# Designing a minibinder for a Desulfuromonadales carrier domain

The target is a carrier domain-containing protein from Desulfuromonadales.

Target sequence: MDLIDEMKEILLKVGVEESVVKELSQYLPLAGHVLDSMAYTEFMVALEERYGIKLLDPEAAFIKSLSDIKKEILEKRS

Starting binder: SSDEEVRKELKKLKKVVEELIKEDEENKKFLERMKKFIDRLLSGDIDKEKVIALVLNNSKDIEKMSPEVREKLEKEIDKIKKAIEQ

Predicted complex (target, then binder):
Amino acid sequence: MDLIDEMKEILLKVGVEESVVKELSQYLPLAGHVLDSMAYTEFMVALEERYGIKLLDPEAAFIKSLSDIKKEILEKRS
Amino acid sequence: SSDEEVRKELKKLKKVVEELIKEDEENKKFLERMKKFIDRLLSGDIDKEKVIALVLNNSKDIEKMSPEVREKLEKEIDKIKKAIEQ
């Protein structure tokens, strides 16, 4: 299963609506477009726990897309 | 210890959030997520990185709320910030 698909499953688990997740471009910044800040925080914590890495950075949180996060996961796991 | 004070202030924030959920339909989903996140923080040892994320990531969305709701949330969030800095 692709990391984008796994991250979309986690978005569903944190309560993002299925219609939103299905139409989500992996290149669209998540914060302010798809997720409010609390949902973004919950999502990023869930990713940290799933992949055993650090992703939270309050100074850089606003601009990340799923594609950006995928790259970060792959880099930090290698 | 700062963990004890952070835990104390998180419990106070949780009570404020629970009351606001009953009154603020516009922000209800946001507040319910916040309550869930606080419960998670309280369920184990205090993870300061997650507490910092709670405090810093939400400032813009809280600023958009009504003045009454914003003031109640910011008051408790400021106390948590001070507890972390000790």

None of these binders has been made or tested, so every structure and binding effect described here is a prediction.

## Helix 2 near the target's Met38

Round 1 gives the binder lysine in place of Arg33 and glutamine in place of Glu49, and the pair is predicted to weaken binding. Arg33, on helix 2, hydrogen-bonds to the backbone of target Val14 and Gly15, lies against Met38 and Ala39, and pairs with Glu42. Lysine, lacking arginine's broad guanidinium group, keeps only Met38 and pairs with target Asp36 instead. On helix 3, neutral glutamine gives up a salt bridge to target Lys54. Either loss could matter.

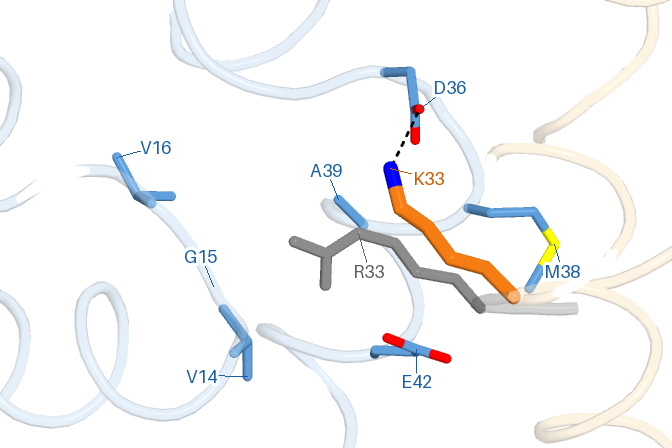
Lysine (orange) in place of Arg33 (gray), with target residues in blue, including Val14, Gly15, Asp36, Met38 and Glu42. In every panel, a dashed line is a polar contact in that particular model; only those that persist from model to model count as bonds in the text.

Round 2 tries tyrosine in place of Phe30, which is predicted to weaken binding greatly. Both rings rest on target Asp36 and Met38, but tyrosine adds a hydrogen bond to Ser37. Meanwhile binder Asn58 loses its hydrogen bonds to target Ser37 and the Met38 backbone, suggesting that the hydroxyl displaces a better partner.

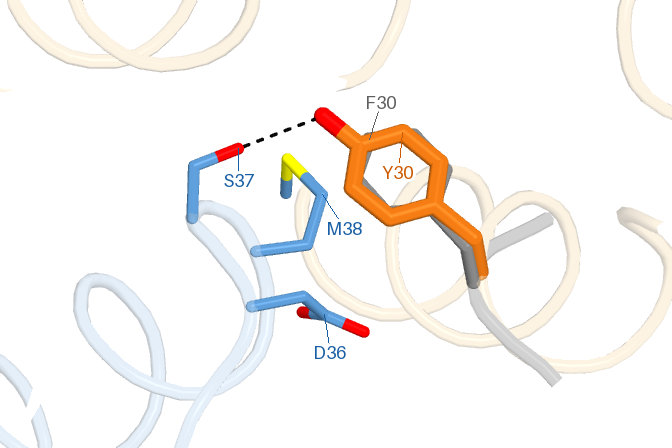
Tyrosine in place of Phe30, beside target Asp36, Ser37 and Met38.

## Around the target's Val45 and Leu56

Round 3 combines lysine in place of Arg40 with arginine in place of Lys50. Binding is predicted to strengthen, and this becomes the working design. Lys40 keeps the salt bridge to target Glu49 and adds packing on Val45. Arg50 still covers Val45 but now also pairs with target Glu48 and Glu49, while binder Asp47 picks up target Lys54. Long, positive side chains seem suited to this acidic patch, though the credit cannot be divided.

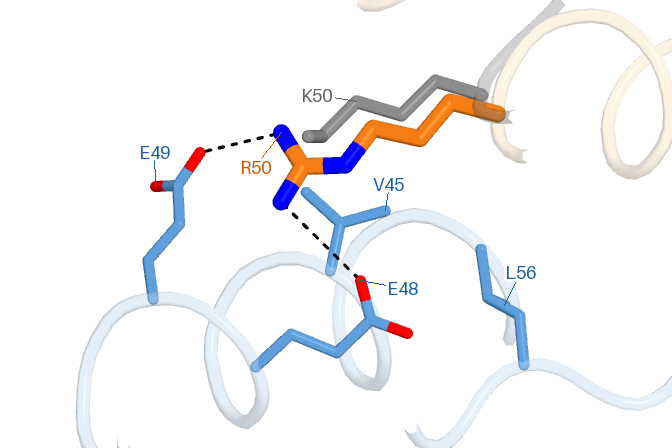
Arginine in place of Lys50, near target Val45, Glu48, Glu49 and Leu56.

In round 4, glycine in place of Ala53 is predicted to weaken binding. Alanine's methyl group sits against target Leu56, whereas glycine merely grazes Thr41. The lost packing and glycine's poor helix propensity are both plausible causes.

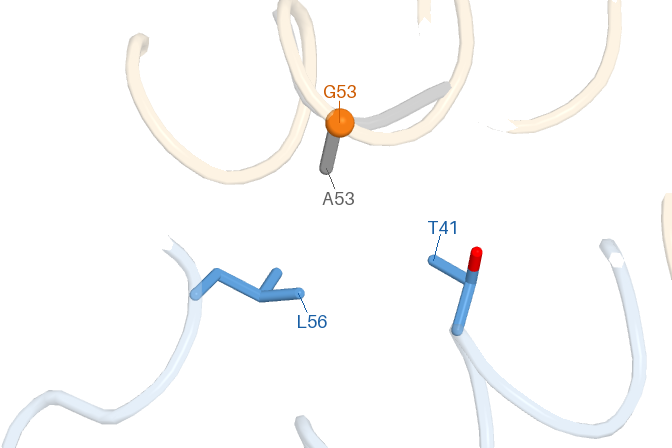
Glycine in place of Ala53, with target Thr41 and Leu56.

## Helix 3 and the target's Ser37 and Pro58

Round 5 pairs tyrosine in place of Phe30 with methionine in place of Leu56, and predicted binding weakens. Tyrosine again bonds to target Ser37 as binder Asn58 loses its hold on Ser37 and Met38. Methionine only brushes target Pro58, where leucine is in firm contact.

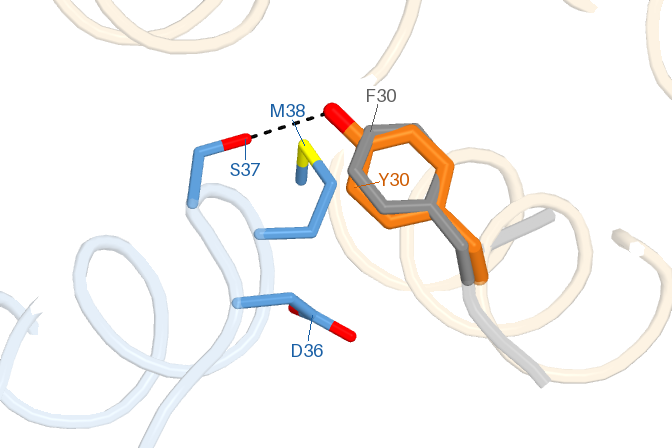
Tyrosine in place of Phe30, next to target Asp36, Ser37 and Met38.

Round 6 puts isoleucine in place of Asn57. This is predicted to strengthen binding and is carried forward. Asparagine's hydrogen bonds to target Ser37 and Thr41 give way to packing against Tyr40, Pro58 and Ala61, and binder Asn58 settles against Ser37. Filling this nonpolar site apparently outweighs the polar contacts surrendered.

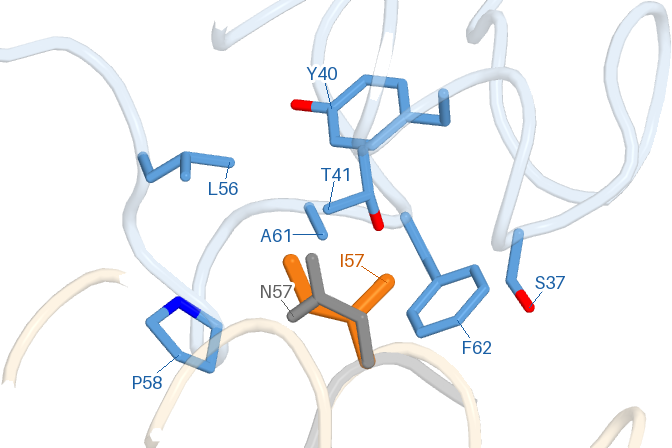
Isoleucine in place of Asn57, among target Ser37, Tyr40, Thr41, Pro58 and Ala61.

With glutamine in place of Glu32 and leucine in place of Ile52, round 7 is predicted to weaken binding. Position 32 makes no lasting target contact either way. Leucine meets target Pro58 more fully than isoleucine does, but binder Ile57 loses target Tyr40 and binder Asp47 loses target Lys54. A local gain may be costing more elsewhere.

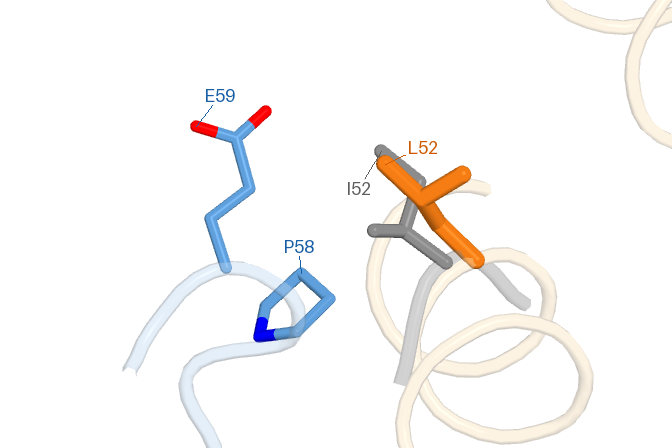
Leucine in place of Ile52, by target Pro58 and Glu59.

Round 8 introduces glutamine in place of Glu49 and valine in place of Ile57, and the prediction is weaker binding. Glutamine again forfeits the salt bridge to target Lys54. Valine touches target Ser37, Pro58 and Ala61 but, one carbon smaller, misses Tyr40. Both changes may contribute.

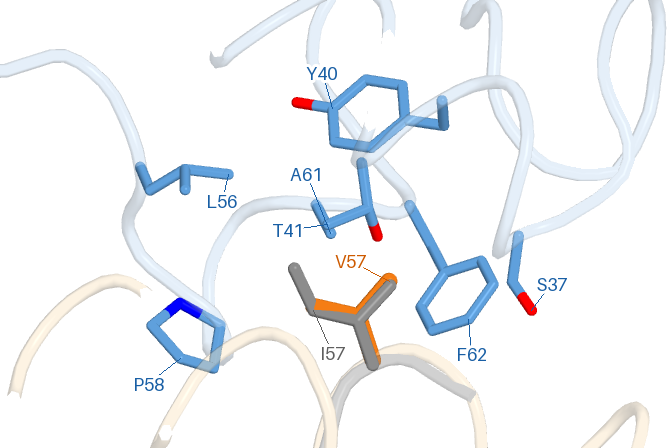
Valine in place of Ile57, with target Ser37, Tyr40, Pro58 and Ala61.

Round 9, leucine in place of Ile57, is also predicted to weaken binding. Leucine keeps target Pro58 but loses Tyr40 and Ala61. The two side chains are isomers, so branching pattern probably matters here as well as nonpolar bulk.

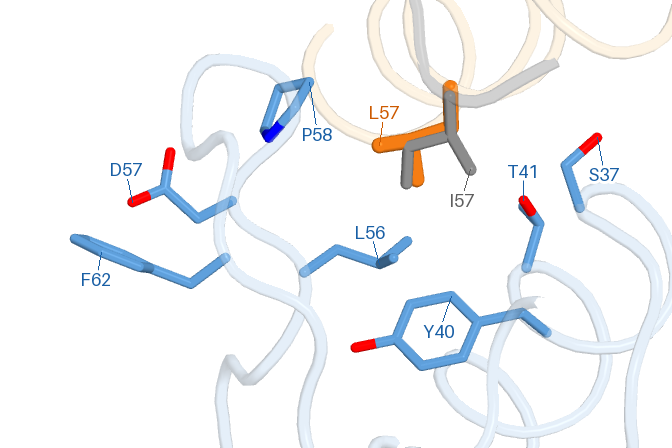
Leucine in place of Ile57, near target Tyr40 and Pro58.

## The polar contacts of helices 2 and 3

Round 10 places glutamate in place of Arg50 and histidine in place of Asn58. Predicted binding weakens sharply, and no reliable bound arrangement emerges. The old contacts suggest why: glutamate would bring negative charge to target Glu48 and Glu49, and histidine may not reproduce asparagine's hydrogen bonds to target Ser37 and Met38.

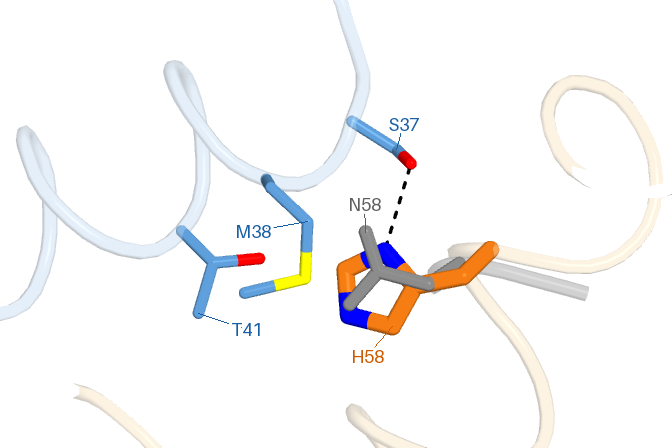
Histidine in place of Asn58, with target Ser37, Met38 and Thr41.

In round 11, valine in place of Leu56 and tyrosine in place of Asn58 are predicted to weaken binding severely. The shorter valine leaves target Pro58. Tyrosine lies on target Met38 without asparagine's hydrogen bonds. Binder Arg33 also loses target Val14, and binder Lys36 loses Glu42, so the disturbance appears to spread to helix 2.

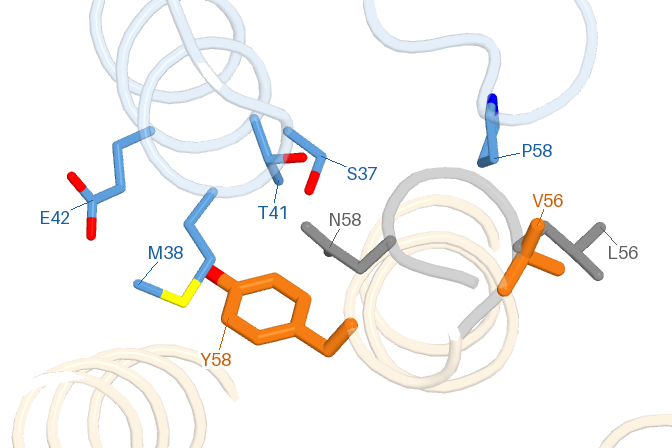
Tyrosine in place of Asn58 and valine in place of Leu56, with target Ser37, Met38 and Pro58.

Round 12 tests isoleucine in place of Lys40 with tryptophan in place of Leu56, and binding is predicted to be much weaker. Isoleucine has neither the charge for target Glu49 nor, apparently, the reach for Val45. Tryptophan hardly meets target Pro58 despite its size, and binder Ile57 slips off Tyr40.

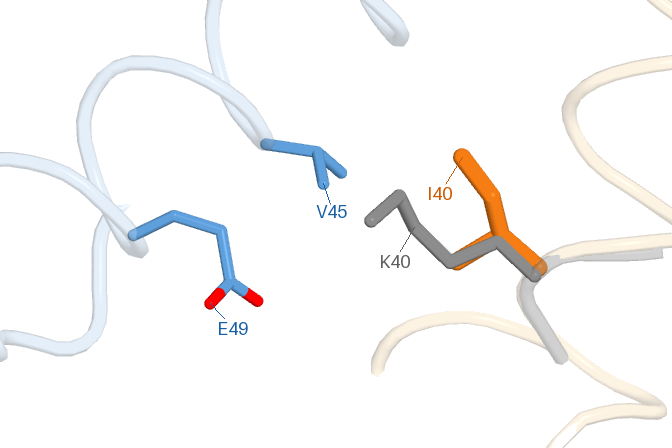
Isoleucine in place of Lys40, opposite target Val45 and Glu49.

## The binder's nonpolar face

Round 13 brings tryptophan in place of Phe30 and phenylalanine in place of Leu54, leaving predicted binding essentially unchanged, so the working design stays. Tryptophan keeps target Met38 and bonds to Ser37, but unlike tyrosine it leaves binder Asn58's bonds intact. Phe54 only skims the Met38 that leucine packs against. Gains elsewhere at target Leu56 and Pro58 may offset losses at Glu42, Val45 and Glu49.

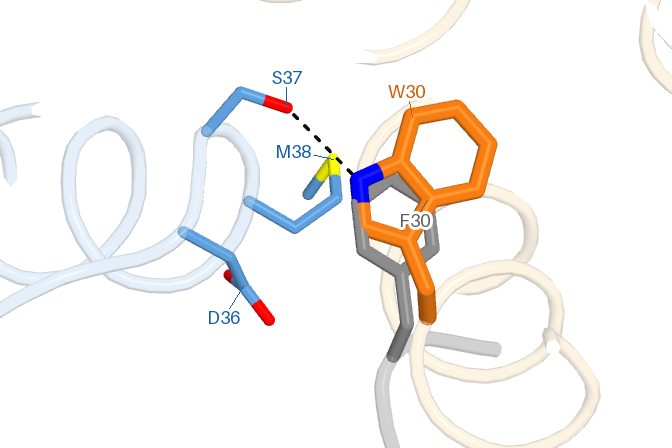
Tryptophan in place of Phe30, beside target Asp36, Ser37 and Met38.

For round 14, methionine in place of Phe30 is predicted to weaken binding drastically. The complex cannot be modelled with confidence, so there are no new contacts to explain it. Perhaps a flexible chain cannot replace a flat ring against target Met38.

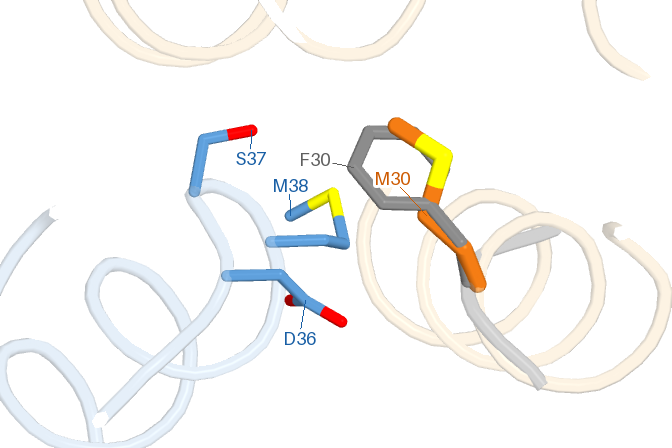
Methionine in place of Phe30, with target Asp36, Ser37 and Met38.

Round 15 uses valine in place of Phe37 and aspartate in place of Glu49. Together they are predicted to strengthen binding, and both enter the working design. Valine gives up target Met38 and Val45, keeps Thr41 and adds Glu42. Aspartate preserves the salt bridge to target Lys54 while nestling against Asp57 and Pro58. Binder Arg50 trades target Val45 for Leu56, and binder Ile52 meets Pro58. Smaller side chains may let helix 3 sit closer, although neither is tested alone.

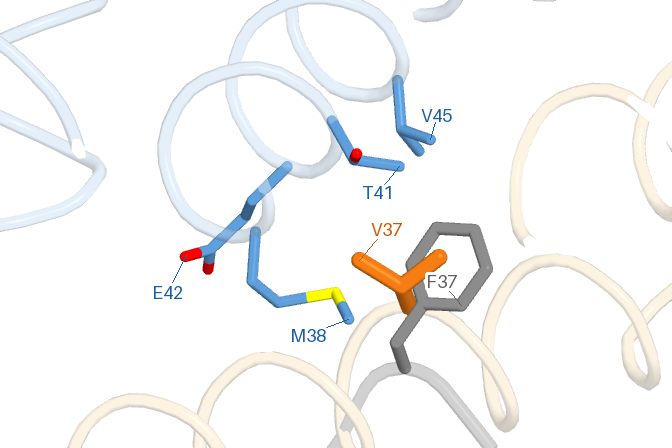
Valine in place of Phe37, near target Met38, Thr41, Glu42 and Val45.

Round 16 tries alanine in place of Phe30, with a large predicted weakening. Alanine scarcely reaches target Met38, and binder Leu54 loses it too. The ring may organize the packing around this methionine.

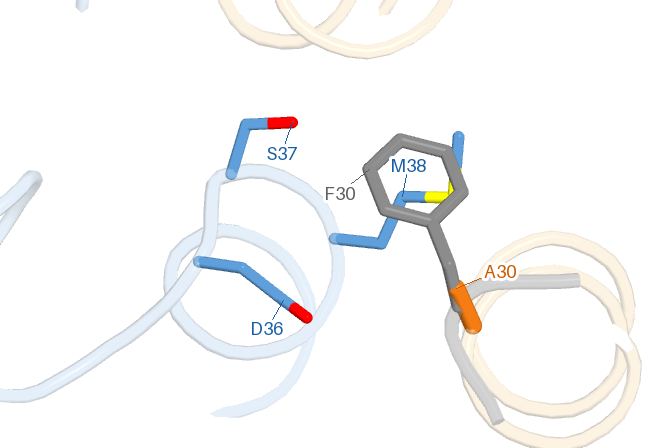
Alanine in place of Phe30, with target Asp36, Ser37 and Met38.

In round 17, asparagine in place of Phe30 is likewise predicted to weaken binding greatly. It touches target Met38 and hydrogen-bonds to Asp36, yet binder Leu54, Ile57 and Asn58 lose contacts with target Met38, Tyr40 and Ser37, respectively. The new bond seems poor compensation for the ring.

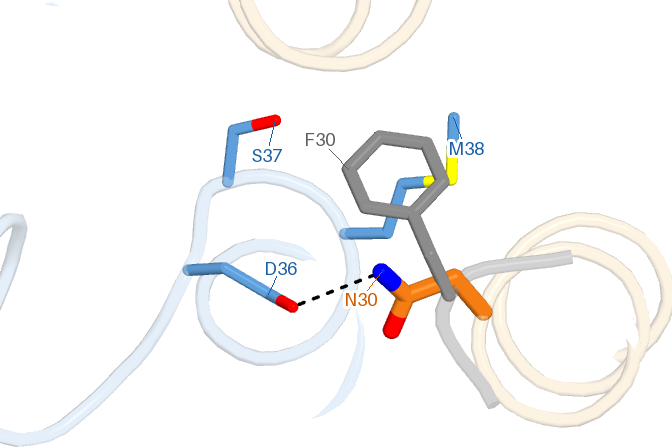
Asparagine in place of Phe30, by target Asp36, Ser37 and Met38.

Round 18 combines leucine in place of Phe30 with methionine in place of Ala53. The prediction is far weaker binding, with no dependable bound structure. Leucine removes the ring from target Met38, and methionine may crowd the space alanine occupies against target Leu56 and Asp57, but these are only inferences.

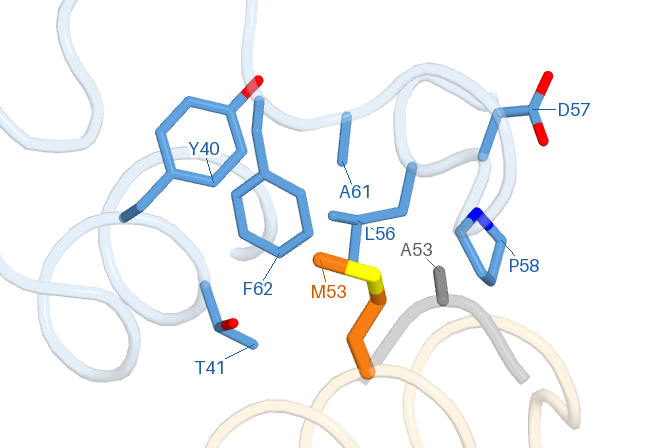
Methionine in place of Ala53, among target Thr41, Leu56, Asp57 and Pro58.

## What the target wants

The best design is that of round 15, carrying Val37, Lys40, Asp49, Arg50 and Ile57. It is predicted to bind much more strongly than the starting binder, with a confidently modelled interface.

Final binder: SSDEEVRKELKKLKKVVEELIKEDEENKKFLERMKKVIDKLLSGDIDKDRVIALVLINSKDIEKMSPEVREKLEKEIDKIKKAIEQ

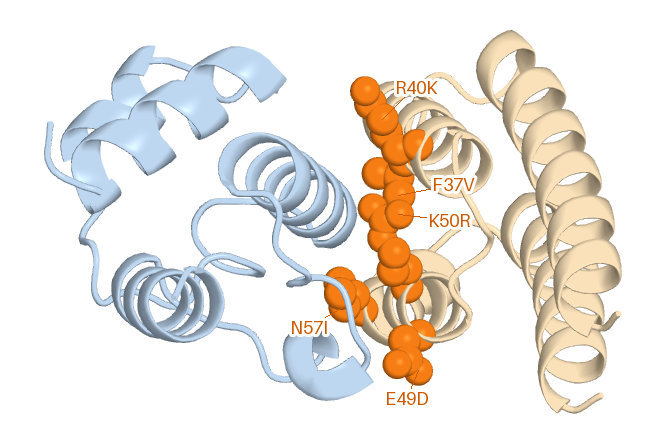
The final complex, with the target pale blue, the binder pale orange and the side chains that differ from the start as orange spheres.

The predictions favor surrounding target Met38 with binder Phe30, Arg33, Met34 and Leu54. Position 30 appears to need an aromatic ring that leaves binder Asn58 free to hydrogen-bond to target Ser37, Thr41 and the Met38 backbone. Phenylalanine does this, and tryptophan is tolerated in the one pairing tried. Tyrosine and the nonaromatic replacements are best avoided.

On helix 3, the predictions favor isoleucine at 57 against target Tyr40 and Ala61, alanine at 53 against target Leu56, and leucine at 56 against target Pro58. On helix 2, valine suits 37 alongside aspartate at 49. Added bulk alone does not seem to help.

Around this core, they favor complementary charges: binder Arg33, Lys40 and Arg50 facing target Glu42, Glu49 and Glu48, and binder Asp47 and Asp49 facing target Lys54. Designs that remove or reverse the charge at 40, 49 or 50, or put a ring at 58, all have weaker predicted binding, though each also carries another substitution.